# Editing a nanobody against UPF0235 protein LCM4573_19250

The target is UPF0235 protein LCM4573_19250 from Pseudomonadota: MSRPYSRQSDHVRLSIRLTPNARRDGFDEIEIGADGEAYLKARVTEVPEGGKANKALIVLLAGKLKRPKSSISILSGETARKKILRIDGDPEEIMERLEAALRG

The starting nanobody, numbered sequentially like the target: QVKLEESGGGLVQAGGSLRLSCAASGRTFSIAIMGWFRQTPGKERELVAAILWRIDKTHYADSVKGRFTISRDNAKSTVYLQMNSLKPEDTAVYYCAAADYDPNKSYWGPGTQVTVSS

The predicted pose of the binder on its target:
Amino acid sequence: MSRPYSRQSDHVRLSIRLTPNARRDGFDEIEIGADGEAYLKARVTEVPEGGKANKALIVLLAGKLKRPKSSISILSGETARKKILRIDGDPEEIMERLEAALRG
Amino acid sequence: QVKLEESGGGLVQAGGSLRLSCAASGRTFSIAIMGWFRQTPGKERELVAAILWRIDKTHYADSVKGRFTISRDNAKSTVYLQMNSLKPEDTAVYYCAAADYDPNKSYWGPGTQVTVSS
């Protein structure tokens, strides 16, 4: 079983399932697969080619978390829908903002 | 370190009910997600239900929606699985599982047998 986000000493790692070419940018609910893998679903209007959807995802996250775009990077899955992102900063503060967004 | 112990398994007739419990002990305040998997011989474990601890959101496999309910007791660090309208195909070993916010840390219970007779 995996978690949708994990605490590190100076960052948070966030598991994302990205849908490009969507009607609107935004976050959906957390998805948990039959194998127990958990991902936060995200939608961006941008196309996947040339890293455009990835850049839009970082902009979306930066806005939601009220953090600089430069604090957010992709650790794995640059060319895949399932990605692991790194968000630099105080892990407790970042997790609280994520959780507030997920509650509604 | 988190330790998980299941209870409540057993034999029940089709249409009956069982309630599984999973008590977590140790460093439980960092748990991110807890849930139940089940496994029949020769198949991979499959998720049955999960609860996202800090946001109190639940998730169910399609095969159990409407019949099973996951719930929790924060004071006891315990998760429950209420299983209603049981069918013979629900027969399996049921495993409690948890993951904390640390990377690479997942925990599993020893499992409890649920047998649904026709």

All structures and binding effects here are model predictions, and none is an experimental finding.

## CDR2 and CDR3 at the target's helix and N-terminal segment

Step 1 applies R54D and S106D to the starting binder, which serves as the reference until another design displaces it. In CDR2, Arg54 forms a salt bridge with target Glu99, while Ser106 in CDR3 hydrogen-bonds to the backbone of target Met1. Carrying both edits, the binder is predicted to bind far worse, with no reliable placement. Aspartate may repel target Glu99, but neither edit is tested alone.

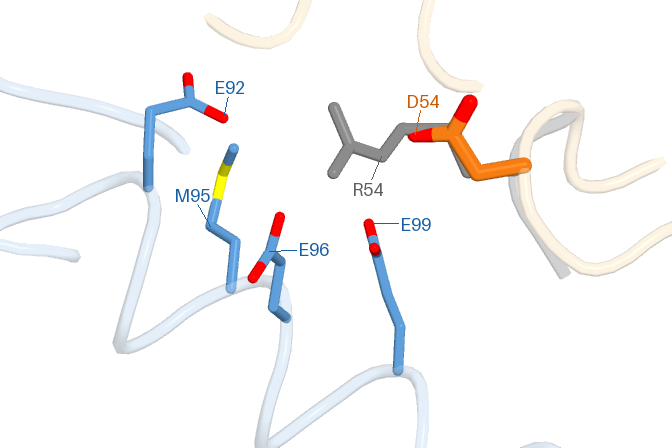
R54D overlaid on the earlier pose near target Glu96 and Glu99, with the old side chain gray, the new one orange and target residues blue. Here and below, any dashes link polar atoms that lie close in one sampled model; the text follows the consensus of the predictions, so the two can differ.

Step 2 makes Y101K and D102G in CDR3. Tyr101 rests against target Tyr5 and Met95, hydrogen-bonds to target Glu99 and pairs its backbone with target Arg7. Asp102 makes a backbone hydrogen bond with target Arg3. Owing to these edits, the modelled complex weakens sharply and its arrangement becomes uncertain. Lysine lacks the ring's broad surface, and glycine may loosen the loop.

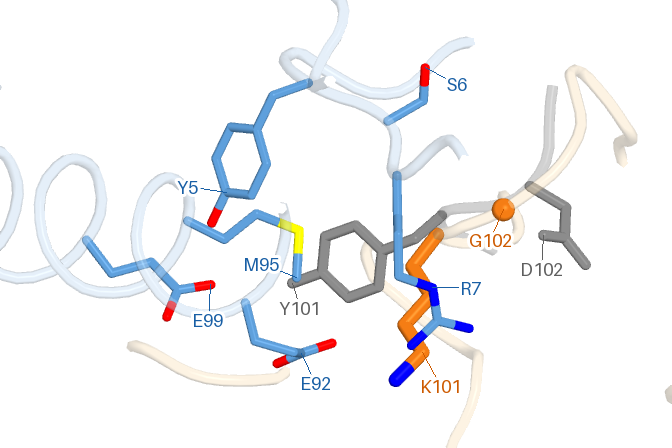
Y101K and D102G overlaid on the earlier pose near target Tyr5, Arg7, Met95 and Glu99.

Step 3 pairs I55R with Y101Q. Besides that tyrosine, it replaces a CDR2 isoleucine lying against target Glu99, Leu102 and Arg103. The substitutions greatly reduce predicted affinity, and no dependable pose emerges. Both put flexible polar groups where nonpolar surface meets the helix, which probably costs packing.

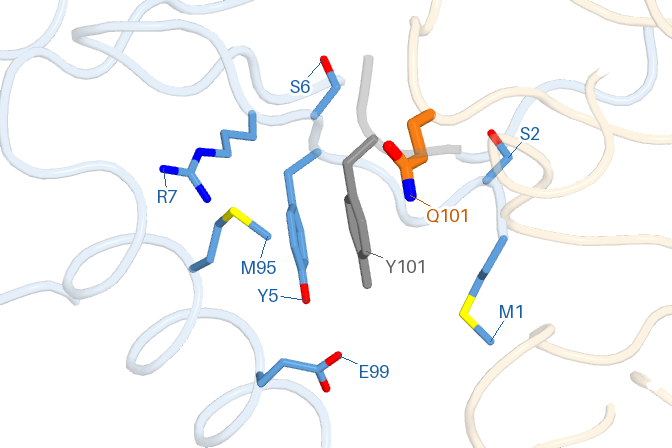
Y101Q with target Tyr5, Arg7, Met95 and Glu99.

Step 4 combines I33V, shortening a CDR1 residue that touches target Met1, with Y101F, removing the hydroxyl from the ring beside target Glu99. Carrying these, the binder is severely impaired in predicted binding and cannot be placed with confidence. Even conservative edits can be costly, here perhaps through a lost hydrogen bond, looser packing or both.

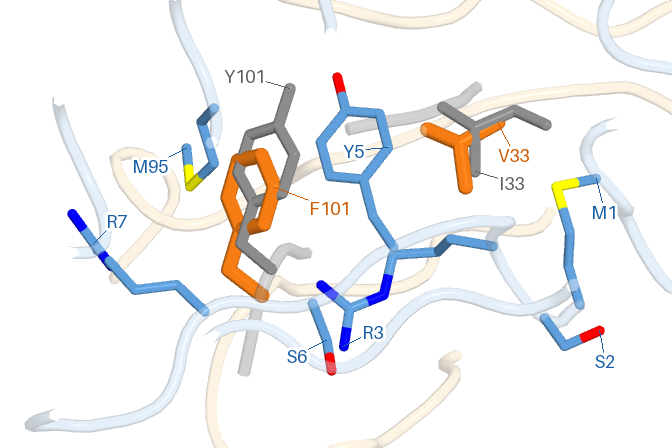
Y101F and I33V with target Met1, Tyr5 and Met95.

Step 5 tries I55F at the helix contact and D100E in CDR3, where Asp100 forms a salt bridge and a backbone hydrogen bond with target Arg3. With these edits, the computed complex becomes much weaker and poorly defined. Each keeps its chemical class but grows, so shape may be the difficulty.

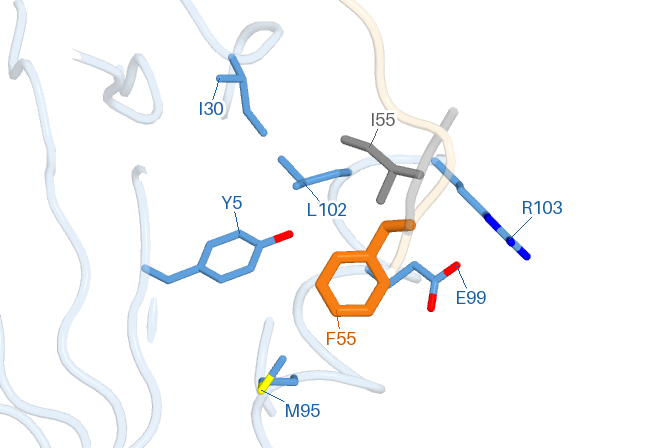
I55F with target Ile30, Glu99, Leu102 and Arg103.

Step 6 makes R54S alone, replacing the arginine that pairs with target Glu99 and makes a backbone hydrogen bond to target Arg103. The substitution sharply reduces predicted affinity and leaves the pose unresolved. With these particular neighbours, serine apparently cannot make up for the lost salt bridge.

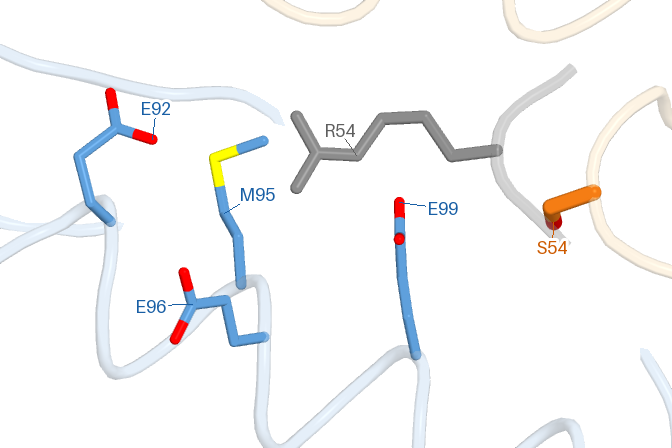
R54S overlaid near target Met95, Glu96 and Glu99.

## Around the target's N-terminus

Step 7 combines F29S, at a CDR1 position with no consistent target contact, and S106D, replacing the serine bonded to the backbone of target Met1. Carrying the pair, the binder improves in predicted binding and becomes the reference. Ser29 makes no lasting contact, Asp106 only grazes target Met1 and Arg3, and binder Asp100 loses its salt bridge. The contacts do not explain the gain, though an acid near target Arg3 is plausibly favorable.

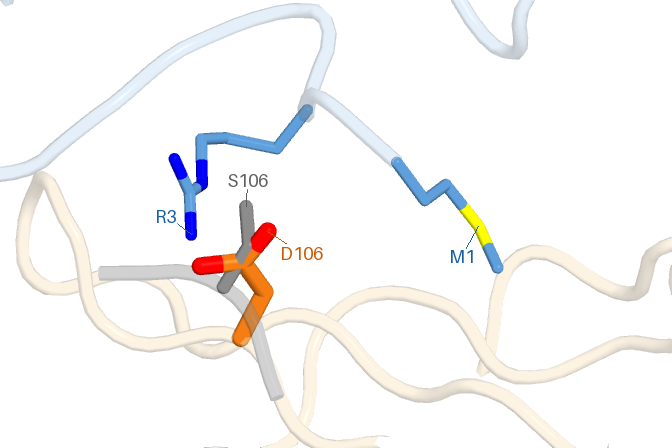
S106D with target Met1 and Arg3.

Step 8 makes G35I and K105S. Gly35 in CDR1 just brushes target Met1, and Lys105 in CDR3 makes a backbone hydrogen bond with target Arg3. Owing to the edits, the modelled complex weakens greatly, without a trustworthy pose. Isoleucine may crowd the space that glycine leaves for the target's methionine.

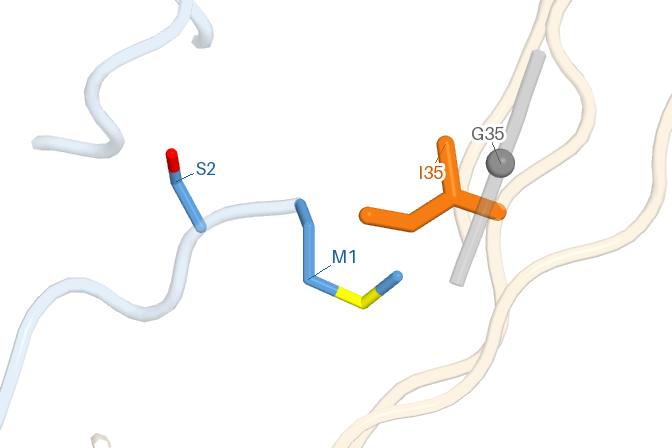
G35I with target Met1 and Ser2.

Step 9 joins S30Q, at a CDR1 serine hydrogen-bonded to target Arg7, with D106Y, at the aspartate skimming target Met1 and Arg3. These substitutions cut predicted affinity heavily, and the binder's placement is doubtful. Glutamine may overshoot the serine's partner, while tyrosine trades negative charge for bulk.

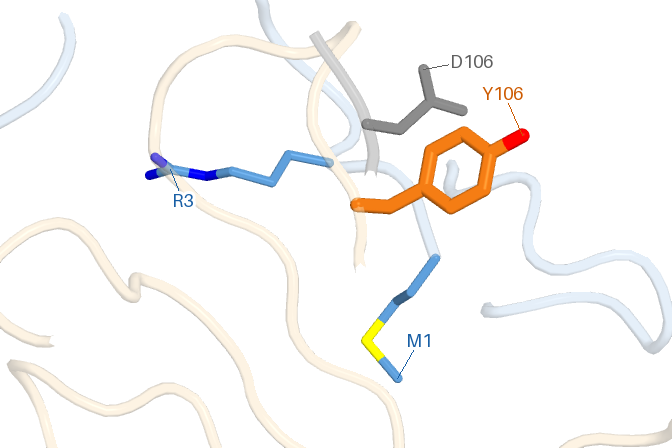
D106Y with target Met1 and Arg3.

Step 10 tests L52W and Y101L. Leu52 in CDR2 lies against target Pro4 and Ile30, and Tyr101 still links target Tyr5, Arg7, Met95 and Glu99. Carrying both, the binder is expected to bind far worse. Trp52 additionally reaches target Ile32, but framework Leu47 loses its hold on target Ala34. Leu101 keeps target Arg7 and Met95 while giving up Tyr5 and Glu99, suggesting that hydrophobicity alone cannot replace tyrosine.

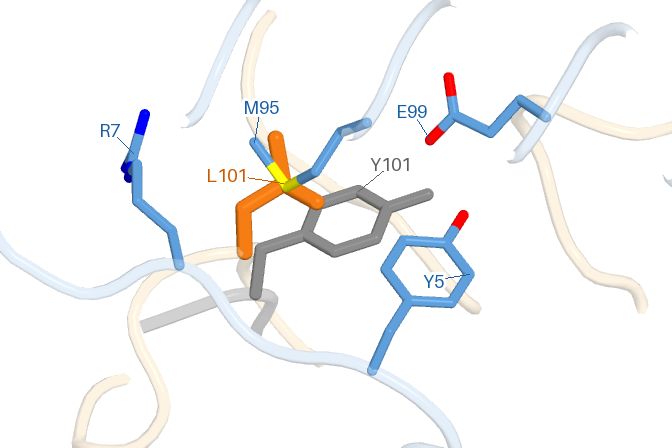
Y101L with target Tyr5, Arg7, Met95 and Glu99.

Step 11 makes A99S and D106S, at two CDR3 residues in light contact with target Met1 and Arg3. With them, the predicted complex weakens considerably. Ser99 settles against target Arg3 and Ser106 regains its bond to target Met1, but binder Lys105 loses its bond to that arginine. Removing a nearby negative charge may outweigh the new contacts.

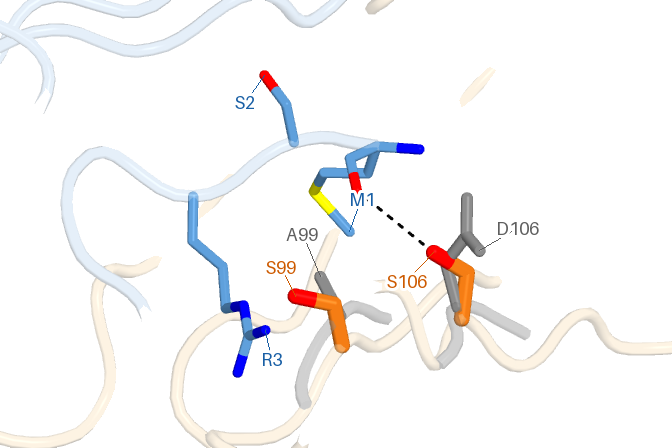
A99S and D106S with target Met1, Ser2 and Arg3.

## CDR1 and CDR3 along target residues 1 to 7

Step 12 makes I33M alone, at the CDR1 residue touching target Met1 and Ile32. The substitution enhances predicted affinity, giving a new reference. Met33 keeps both partners, while binder Pro103 gains a backbone hydrogen bond with target Arg3 and contact with target Ser6. The flexible, unbranched methionine may let CDR3 settle closer.

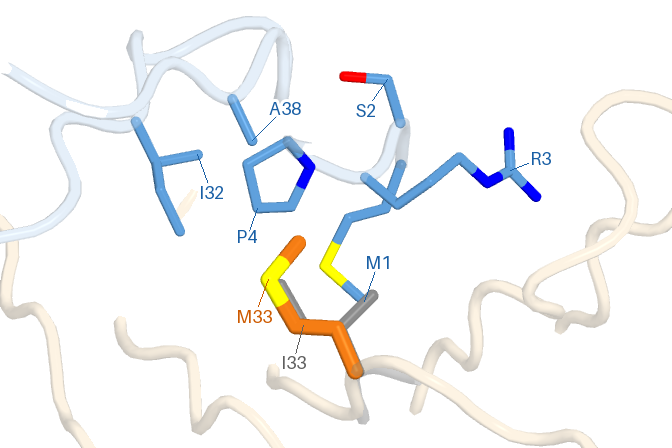
I33M with target Met1, Arg3, Pro4 and Ile32.

Step 13 combines A32L and L52F. Ala32 in CDR1 scarcely reaches target Arg3, and Leu52 sits against target Pro4 and Ile30. Carrying these, the binder improves in predicted binding and takes over as the reference. Leu32 now meets target Arg3 and Tyr5, and Phe52 keeps its predecessor's partners. Binder Asp100 gains a salt bridge with target Arg7, although some framework contacts disappear. The larger side chains probably fill space better, but their shares cannot be separated.

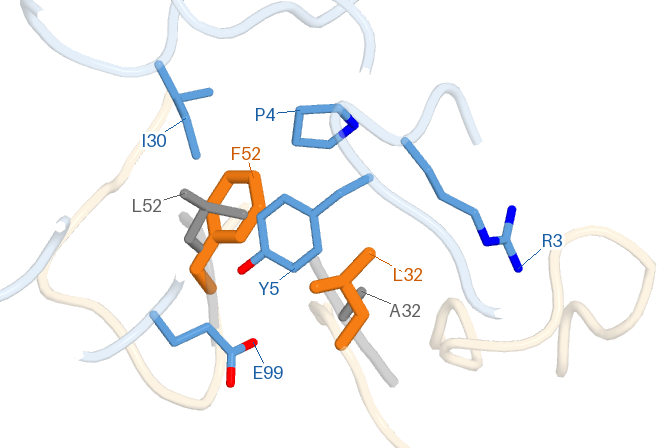
L52F and A32L with target Arg3, Pro4, Tyr5 and Ile30.

Step 14 makes D100I and P103D in CDR3. Asp100 holds that salt bridge and a backbone bond with target Arg3, while Pro103 touches target Ser6. Owing to the pair, the modelled complex weakens substantially. Ile100 retains the backbone bond, Asp103 hydrogen-bonds to target Ser6, and binder Asp102 takes over the pairing with target Arg7. The contacts hardly explain so large a loss, though proline's stiffness may have helped shape the loop.

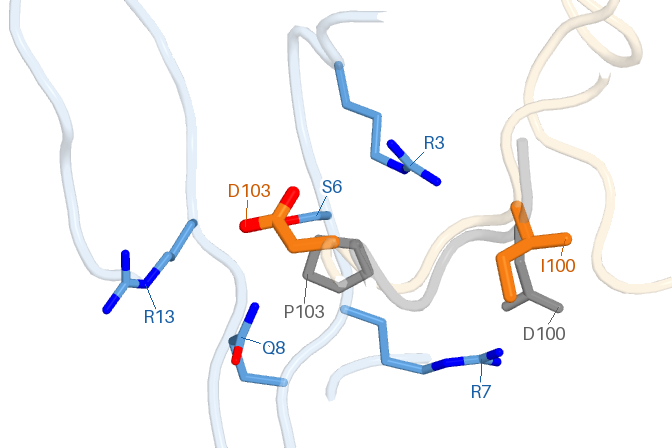
P103D and D100I with target Arg3, Ser6 and Arg7.

Step 15 tries L32V and D106G. Leu32 leans on target Arg3 and Tyr5, and Asp106 by now bonds to the backbone of target Met1 and forms a salt bridge with target Arg3. The substitutions strongly reduce predicted affinity, leaving no credible pose. Valine probably falls short of target Tyr5, and glycine offers no charge.

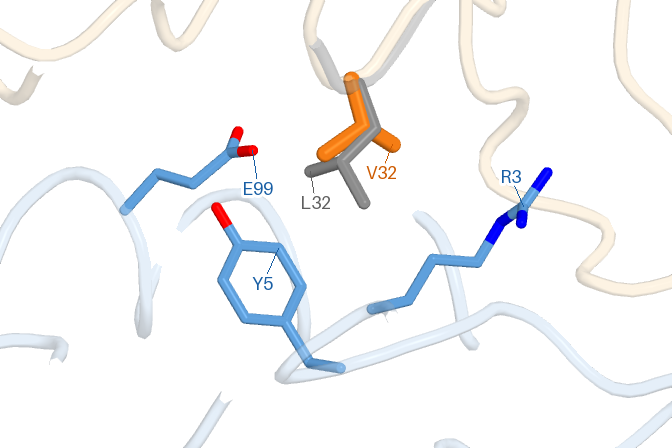
L32V overlaid on the earlier pose near target Arg3 and Tyr5.

## The CDR2 and CDR3 contact surfaces

Step 16 pairs W53I with R54S in CDR2. Trp53 has no persistent target contact. Arg54 touches target Glu99, now without a salt bridge, and makes a backbone bond to target Arg103. Carrying both edits, the binder improves in predicted binding and becomes the reference. Ser54 hydrogen-bonds to both target residues and binder Ile55 reaches target Ile30, although binder Met33 lets go of target Met1. The contrast with step 6 suggests that serine needs the right surroundings, supplied by Ile53, the intervening edits or both.

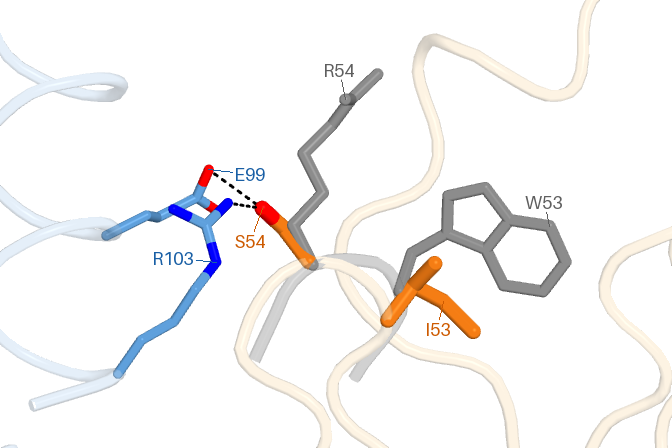
R54S and W53I with target Glu99 and Arg103.

Step 17 makes A97S and D102N in CDR3. Ala97 touches target Met1, and Asp102 keeps its backbone bond with target Arg3. With these edits, the computed complex weakens drastically and has no settled arrangement. A hydroxyl may suit the methionine poorly, and asparagine removes a negative charge near the target's arginines.

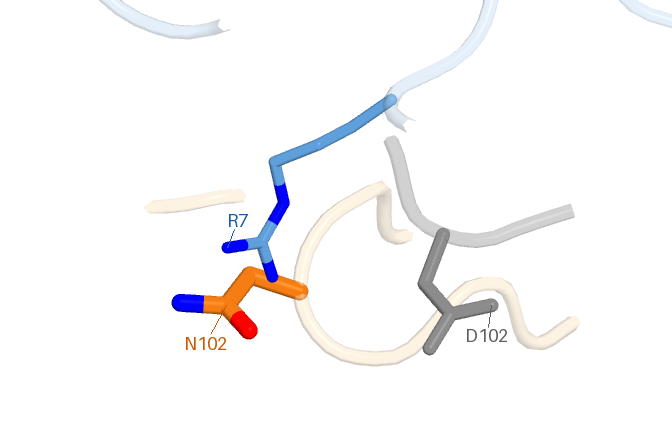
D102N overlaid on the earlier pose near target Arg7.

Step 18 makes F52S alone, removing the ring that covers target Pro4, Ile30 and Ile32. The substitution greatly reduces predicted affinity, and the binder can no longer be positioned reliably. A small polar residue probably leaves this hydrophobic patch unfilled.

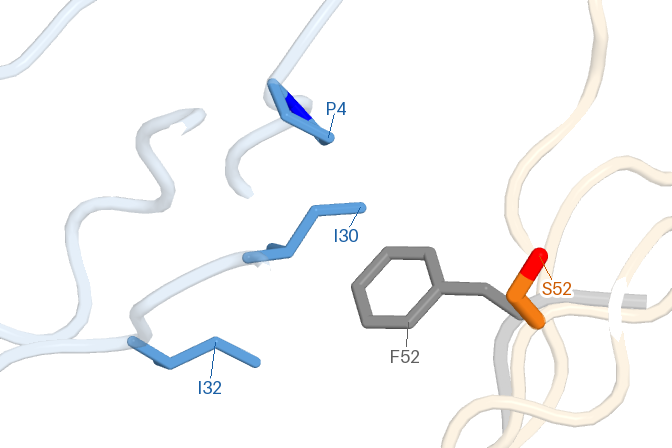
F52S overlaid on the earlier pose near target Pro4, Ile30 and Ile32.

Step 19 combines S54R and I55T. Ser54 bonds to target Glu99 and Arg103, while Ile55 nestles among target Ile30, Glu99, Leu102 and Arg103. Carrying these, the binder is heavily impaired in predicted binding, and its pose shifts. Arg54 bonds to the backbone of target Leu102 and Arg103, while Thr55 only skims target Glu29. Since arginine served in earlier references, losing isoleucine's packing is the likelier cause, though untested alone.

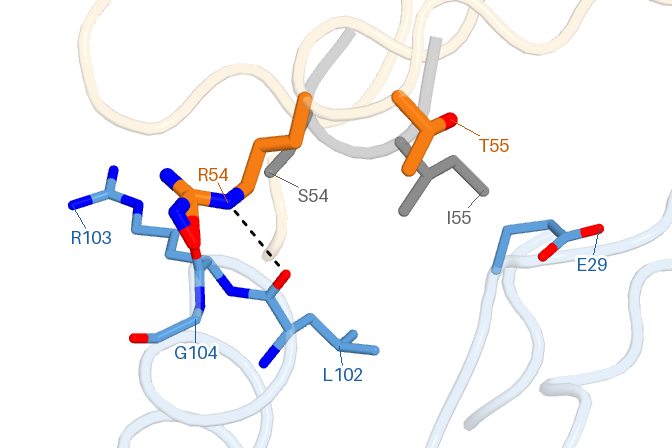
S54R and I55T near target Glu29, Leu102 and Arg103, with the old binder overlaid on the new pose.

## The interface as a whole

The best design comes from step 16 and carries F29S, A32L, I33M, L52F, W53I, R54S and S106D. It is predicted to bind far better than the starting nanobody, with a confidently modelled interface.

Its sequence is: QVKLEESGGGLVQAGGSLRLSCAASGRTSSILMMGWFRQTPGKERELVAAIFISIDKTHYADSVKGRFTISRDNAKSTVYLQMNSLKPEDTAVYYCAAADYDPNKDYWGPGTQVTVSS

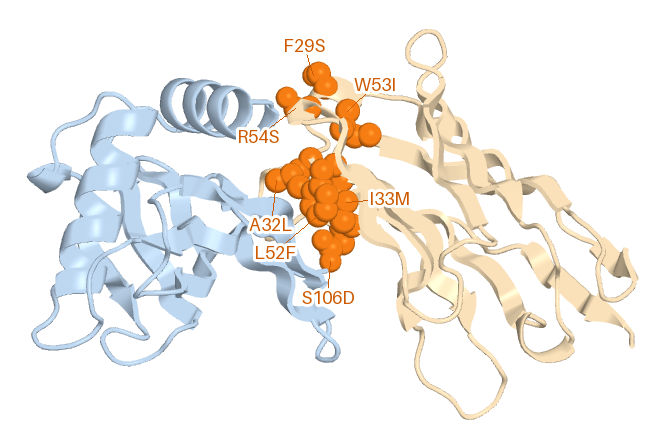
The final complex, with the target pale blue, the binder pale orange and side chains that differ from the start as orange spheres.

The predictions favor hydrophobic cover for target Pro4, Ile30 and Ile32, supplied by binder Phe52 with help from Leu47 and His59. They also favor binder Leu32 against target Tyr5 and a flexible methionine at binder position 33. At the helix, the preferred arrangement has binder Ile55 against target Leu102, Ser54 bonding to target Glu99 and Arg103 in this remodelled loop, and Tyr101 linking the helix to target Tyr5 and Arg7.

Near target Arg3 and Arg7, the predictions favor an acidic CDR3 that keeps Asp100, Asp102 and Asp106 along with its backbone hydrogen bonds. Target Met1 appears to prefer nonpolar surroundings, formed by binder Phe37, Ala97, Ala99 and Trp108.

They argue against a small polar residue at binder position 52, replacing Ile55 or Tyr101, stripping acids from CDR3, and crowding Gly35. Most of these preferences rest on paired edits, and position 54 shows that the same edit can fare differently once its neighbours change.